# Changing a nanobody against a Pseudomonas fimbrial protein

The target is a fimbrial protein from Pseudomonas.

Target sequence: MKALLCTALILVSAYSHGQEITIDEVSAPRTIRLVNHDSAASYFRVKFADLPRTLSAAPMKLEQLSWNATRYPYANVTEQLEVCYYPYGEGRGQVKICDDALPGAAGTSSKFNSLRFGHESTVQIIHKIQGDRQTISPAGNDMISLRIAYQ

Starting nanobody, numbered sequentially: QVQLQESGGGLVQAGGSLRLSCAASGTISIIKAMGWYRQAPGKERELVAGIGIIGHAKYADSVKGRFTISRDNAKNTVYLQMNSLKPEDTAVYYCAVRRRSYSFDESSVDYWGQGTQVTVSS

Predicted complex (target, then binder):
């Protein structure tokens, strides 16, 4: 008997690795009545009622956060973008992880990898605008994609 | 209500190509995910390919490198380009759409197409 078939047993143990889902969401930041500076955000809050019931009790992690951000397409404004993740949801004293990003562009960041994902977890895309008095509207929507690992 | 109009199925020789299309219409909010499942006789329905709103695609291992999924968000239409077709690709192909935040889990599909037959002869 070729006992070296133990290598096949090692391959069998790999079958127990976790699974993944992808959650895509879309939101739009508000129209801004700009005076000198202001900000507008898109919020993406996870509610367990929106997840399959088979996942409602399972521990989950955010493996990757990707986005496609809109912009305020006005020549006389300066726009900066920040993407933030709240693993435990918004609230005083709650954990918040942020990274800078480009308005009107797609992106990802390793700062968000393998963080907790669960009830009330929230992604925020923040548009920070400076410019003269005017009313400005976004060109489109902010969009995100969350790659979620679970067991 | 969402209506799904599938097209592009048919009979093709092994090694050939087909392009499936599925247009979603009706009272539609933004569709978060779109994709294709297939079911051969006597087998369970399986995911072939799916695509999220920002264009990230997922493929079954058996079709990687041969099939390409794409979507046109303005038209709410998903496409499946099937190249290098094999007899084992013979199945009814179903368009699937989701309006919720979940992707590609069969139990969270909101609307199914009626199916289109793809038959690959040797």
């Amino acid at each position: 008997m070729k006992a070296l078939l133990c290598t096949a047993l090692i391959l069998v143990s790999a079958y127990s690795h976790g699974q993944e889902i992808t959650i895509d969401e879309v939101s739009a930041p508000r129209t801004i009545r700009l005076v000198n500076h202001d900000s507008a955000a898109s919020y993406f809050r996870v509610k367990f009622a929106d997840l399959p019931r088979t996942l409602s009790a399972a521990p989950m992690k955010l493996e990757q956060l990707s986005w496609n951000a809109t912009r305020y397409p006005y020549a006389n404004v300066t726009e900066q973008l920040e993407v933030c993740y709240y693993p435990y949801g918004e609230g005083r004293g709650q954990v918040k992880i942020c990274d800078d990003a480009l308005p009107g562009a797609a992106g990802t960041s390793s700062k968000f990898n393998s963080l907790r994902f669960g009830h009330e977890s929230t992604v925020q895309i923040i548009h920070k605008i400076q410019g003269d008095r005017q009313t400005i509207s976004p060109a489109g929507n902010d969009m995100i994609s969350l790659r979620i690992a679970y067991q | 209500q969402v209506q799904l109009q599938e097209s592009g199925g048919g009979l093709v020789q092994a090694g050939g190509s087909l392009r499936l299309s599925c247009a979603a219409s009706g009272t539609i909010s933004i569709i978060k995910a779109m994709g294709w499942y297939r079911q051969a006789p006597g087998k369970e329905r399986e995911l072939v390919a799916g695509i999220g709103i920002i264009g990230h695609a997922k493929y079954a291992d058996s079709v990687k490198g041969r099939f390409t999924i794409s979507r046109d968000n303005a038209k709410n239409t998903v496409y499946l380009q099937m190249n290098s077709l094999k007899p084992e690709d013979t199945a009814v192909y179903y368009c699937a759409v989701r309006r919720r935040s979940y992707s590609f889990d069969e139990s969270s599909v909101d609307y199914w197409g009626q199916g289109t037959q793809v038959t690959v002869s040797s």

All structures and binding effects described here are computed predictions, not measurements.

## Round 1: K32S/I54V

The binder's Lys32, in CDR1, forms a salt bridge with target Glu25, while Ile54, in CDR2, rests against target Ser66, Asn68, Met143 and Ser145. With both shortened, the design is expected to be a much weaker binder, so the starting nanobody remains the current lead. No reliable binding pose emerges. Losing the charge pair is a plausible cause, though the two changes are not separated here.

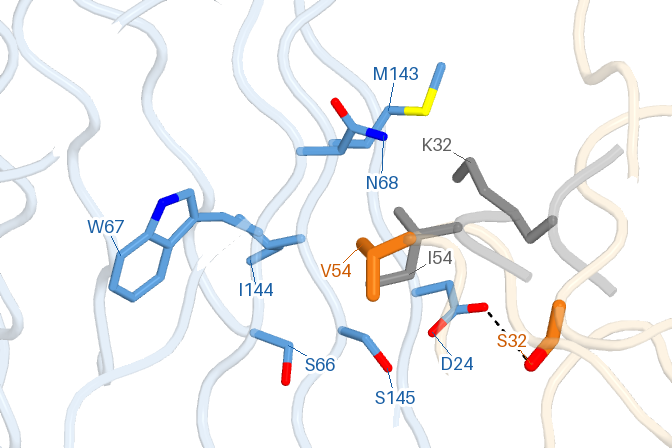
I54V and K32S near target Asp24, Ser66 and Met143, with old side chains gray, new ones orange and target residues blue. Here and below, any dashes link polar atoms that lie close in one sampled model; a bond that most other predictions lack is treated as absent in the text.

## Round 2: I53V/S101N/Y102G

Binder Ile53 lies against target Asp24 and Met143, its backbone hydrogen-bonding to Asp24. In CDR3, Ser101 bonds to the target's Asp24 backbone and Glu25, while Tyr102 covers target Asp50, Leu51 and Pro52, bonding to the backbone there.

The combination is expected to be a stronger binder and becomes the current lead. In a shifted pose, Val53 meets target Asp24 and Val26, and Gly102 pairs backbone to backbone with target Thr22. Asn101 touches target Ile23 and hydrogen-bonds to Glu25, Asp50 and the Asp24 backbone. A flexible glycine may help the neighboring amide reach these acids, but no single change can take the credit.

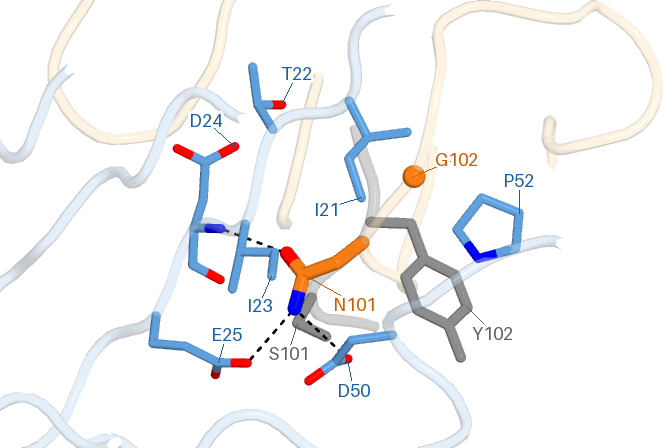
S101N and Y102G with target Thr22, Asp24, Glu25 and Asp50.

## Round 3: H56N

His56, in CDR2, only grazes target Gln64, Ser66 and Ser145. Asparagine here is expected to make a stronger binder, and the change is kept. The pose shifts: Asn56 hydrogen-bonds to target Ser145, while binder Ile54 loses contact with target Trp67. The compact amide probably meets the serine hydroxyl better than the ring does.

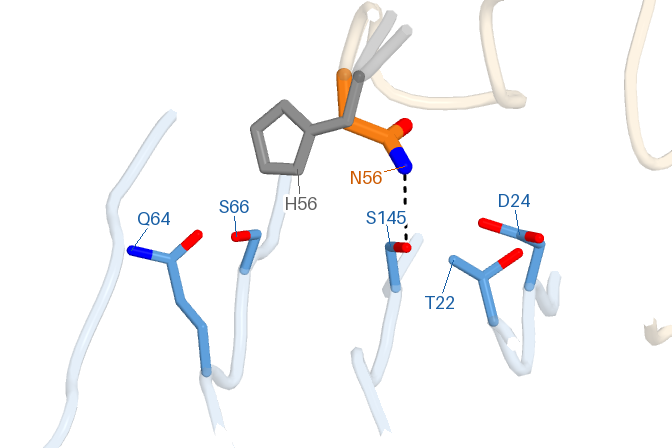
H56N beside target Gln64, Ser66 and Ser145.

## Round 4: N101S/G102Y

Two original CDR3 residues return, replacing Asn101, which bonds to target Asp24, Glu25 and Asp50, and Gly102, which pairs with target Thr22. The prediction is a much weaker binder, and the pair is dropped. No convincing complex forms. Because the starting nanobody accommodates both residues, their effect seems to depend on binder positions 53 and 56.

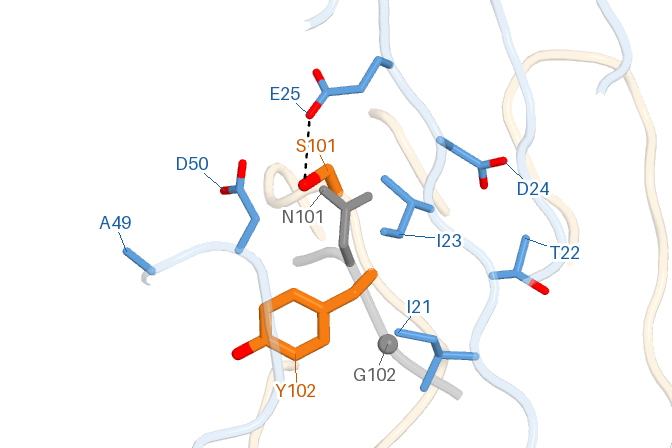
N101S and G102Y near target Thr22, Glu25 and Asp50.

## Round 5: S103T

Ser103, in CDR3, brushes target Glu20 and Ile21. Adding a methyl group is expected to give a weaker binder, so serine stays. Thr103 makes the same faint contacts, which leaves the loss unexplained.

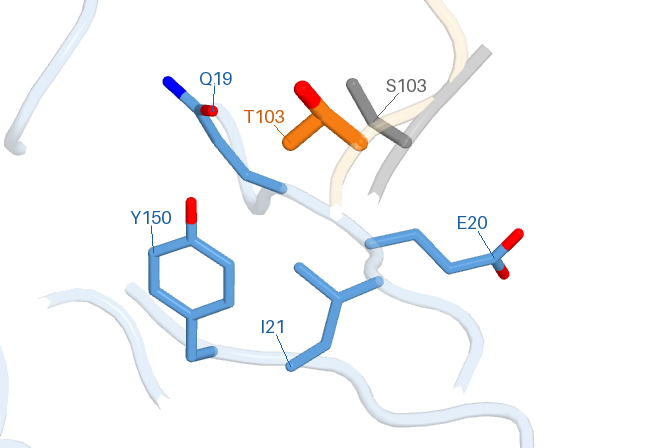
S103T next to target Glu20 and Ile21.

## Round 6: K32R/V53I/N101P

Binder Lys32 engages target Asp24 and Glu25, Val53 sits against target Asp24 and Val26, and Asn101 bonds to target Asp24, Glu25 and Asp50. This variant is expected to be a much weaker binder than the current lead and is set aside.

Arg32 preserves lysine's contacts, and Ile53 adds target Glu25 and Met143. Binder Ile54 gains target Trp67 and Asn68, while Ile30 loses target Val26. Pro101 keeps only its contact with target Ile23. Proline cannot donate hydrogen bonds, making it the likeliest culprit.

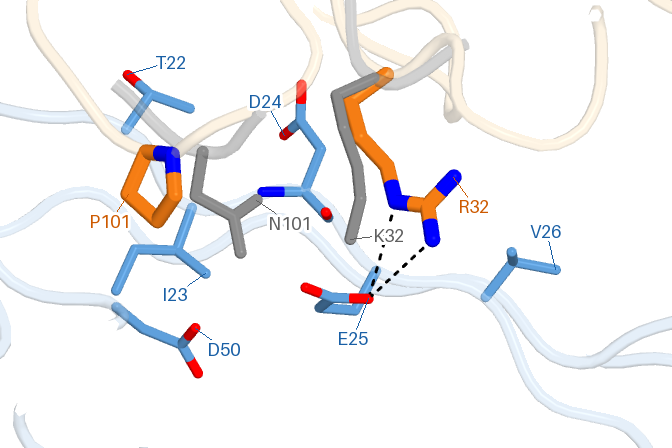
N101P and K32R with target Ile23, Asp24, Glu25 and Asp50.

## Round 7: G102W

Binder Gly102 pairs with the backbone of target Thr22. With tryptophan, a much weaker binder is expected, and glycine is retained. Trp102 merely skims target Ile21 and Thr22, the backbone pairing disappears, and binder Asn101 loses its bond to target Asp24. The bulky ring probably displaces the loop, outweighing new contacts by binder Lys32, Val53 and Ile54.

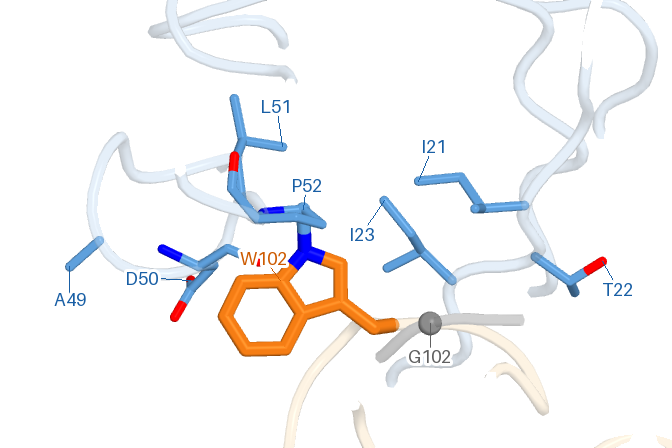
G102W among target Ile21, Thr22, Asp50 and Pro52.

## Round 8: S103Y

An aromatic ring replaces binder Ser103, which lightly touches target Glu20 and Ile21. The result is expected to be a much weaker binder and is discarded. It has no dependable pose, so crowding is only a guess at the cause.

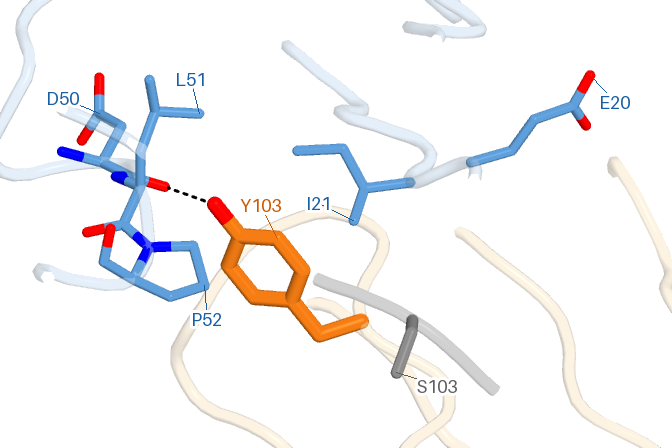
S103Y near target Glu20, Ile21 and Pro52.

## Round 9: K32N

Binder Lys32 lies along target Asp24, bonds to its backbone and forms a salt bridge with Glu25. Asparagine is expected to make a much weaker binder, so lysine stays. The variant cannot be placed reliably on the target. This single change suggests that length, positive charge or both matter beside this acidic strand.

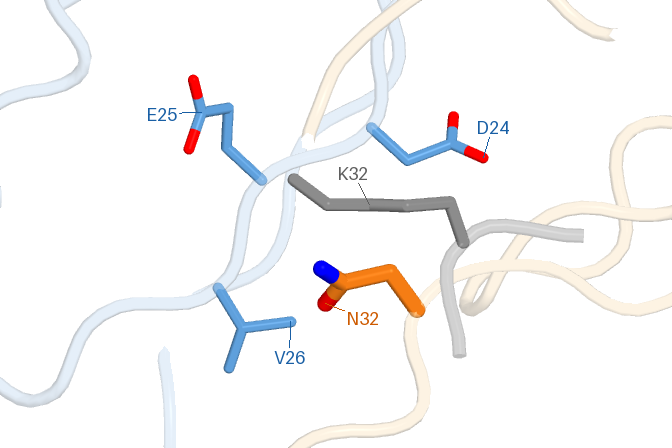
K32N facing target Asp24, Glu25 and Val26.

## Round 10: I30V/N56D

Ile30, in CDR1, leans on target Val26, and binder Asn56 bonds to target Ser145. Together the changes are expected to yield a much weaker binder, and neither is kept. No clear pose is found. Valine may offer too little hydrophobic surface, or aspartate may be repelled by nearby target Asp24.

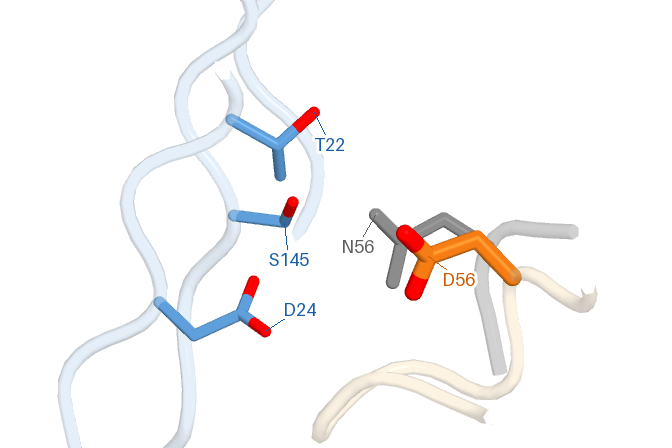
N56D with target Thr22, Asp24 and Ser145.

## Round 11: I54V/F104Y

Binder Ile54 contacts target Ser66, Met143, Ile144 and Ser145, whereas Phe104, in CDR3, has no lasting target contact. The design is expected to be a stronger binder, and both changes enter the current lead.

Val54 keeps those partners and adds target Trp67 and Asn68, and the backbone of binder Val53 gains a bond to target Asp24. Tyr104 still makes no stable contact. The smaller valine may let CDR2 settle closer, although an indirect effect of tyrosine cannot be excluded. With round 9, this points to K32S as the likelier problem in round 1.

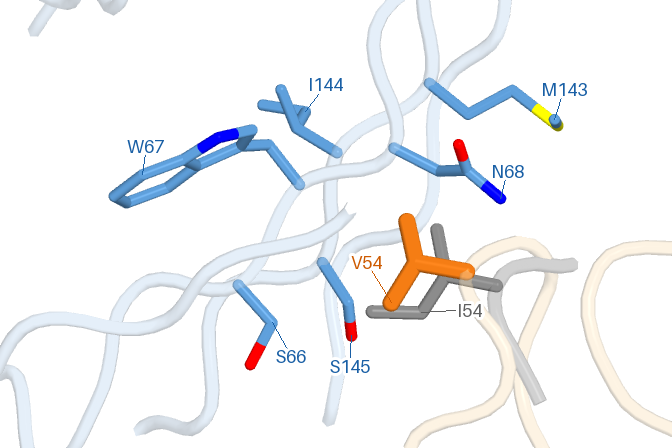
I54V against target Ser66, Trp67, Asn68 and Met143.

## Round 12: I30R/N101D/S103L

Binder Ile30 touches target Val26, Asn101 bonds to target Asp24, Glu25 and Asp50, and Ser103 grazes target Glu20 and Ile21. A much weaker binder is predicted, leaving the current lead in place. There is no trustworthy pose to inspect, but Asp101 would trade a hydrogen-bond donor for a negative charge among acids. The other changes may also contribute.

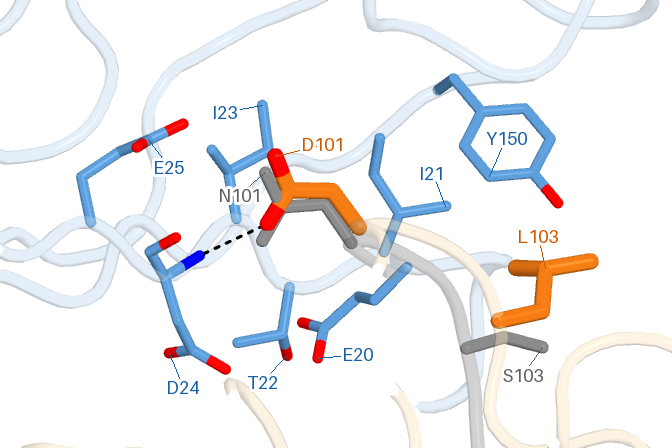
N101D and S103L near target Glu20, Ile21, Asp24 and Glu25.

## Round 13: N56F/N101R/S103R

Larger residues replace binder Asn56, the partner of target Ser145; Asn101, which bridges target Glu25 and Asp50; and Ser103, beside target Glu20. The variant is expected to be a much weaker binder and is not adopted. It finds no credible pose. Although arginine complements acids, these positions may need short polar groups, and phenylalanine cannot replace the hydrogen bond to Ser145.

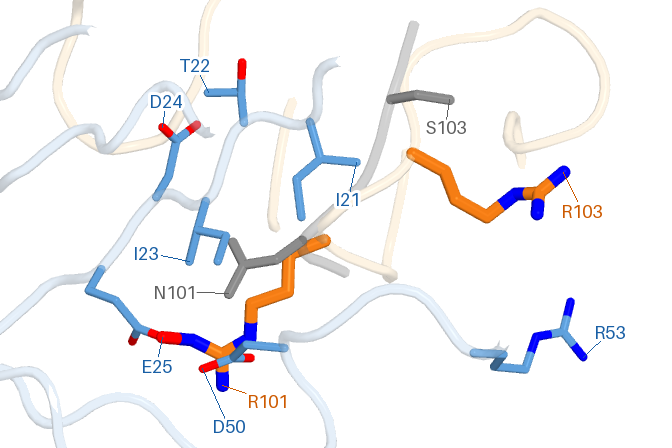
N101R and S103R with target Ile21, Asp24, Glu25 and Asp50.

## Round 14: S103L

Binder Ser103, at the fringe of target Glu20 and Ile21, is now the only residue changed. Leucine is expected to give a much weaker binder and is rejected. It brushes target Gln19, Glu20, Ile21 and Tyr150, while binder Val54 loses target Asn68. These contacts explain little, but threonine, tyrosine and leucine together suggest that the loop needs a small residue here.

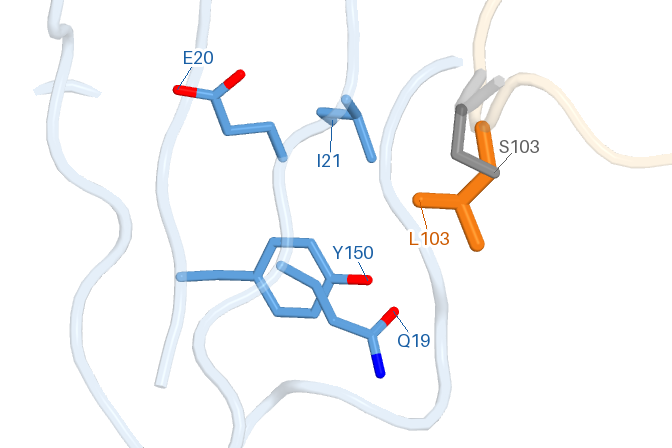
S103L beside target Gln19, Glu20, Ile21 and Tyr150.

## Round 15: S108N

Ser108, in CDR3, has no persistent contact with the target. The variant is expected to bind about as well as the current lead, which is retained. Asn108 also stays clear of the target, probably explaining the lack of effect.

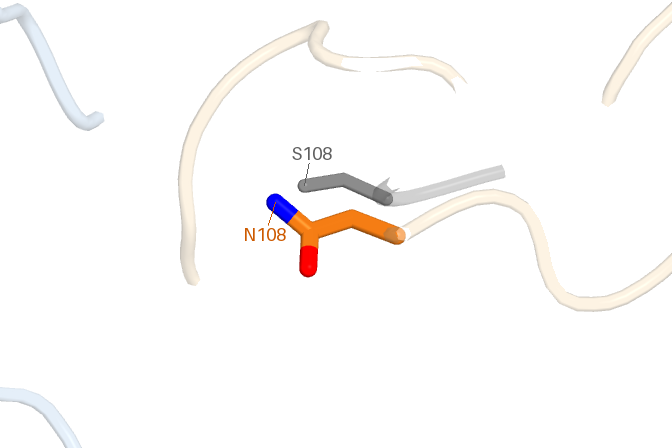
S108N, with no target residue close enough to draw.

## The final design and what the target wants

The best design carries I53V/I54V/H56N/S101N/Y102G/F104Y, from rounds 2, 3 and 11, and is expected to be a much stronger binder than the starting nanobody.

Final sequence: QVQLQESGGGLVQAGGSLRLSCAASGTISIIKAMGWYRQAPGKERELVAGIGVVGNAKYADSVKGRFTISRDNAKNTVYLQMNSLKPEDTAVYYCAVRRRNGSYDESSVDYWGQGTQVTVSS

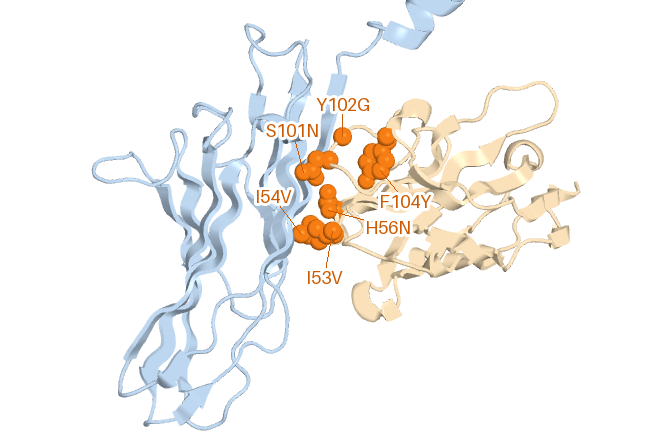
The final complex, with the target pale blue, the binder pale orange and side chains that differ from the start as orange spheres.

The predictions favor a binder that complements the target's acidic strand from Glu20 to Val26. That means a long, positive side chain at binder position 32 for target Glu25, a neutral amide at 101 for target Glu25 and Asp50, and glycine at 102 for backbone pairing with target Thr22. Binder Lys58 forms a salt bridge with target Glu20 and Arg98 bonds to target Thr22, though neither is tested.

They also favor aliphatic residues at binder positions 30, 53 and 54, covering target Val26 and the strands around Trp67 and Met143, with asparagine at 56 for target Ser145. They argue against shortening and neutralizing binder Lys32 or adding bulk at 102 and 103. Replacing binder Asn101 also looks costly, although that evidence comes only from combined changes.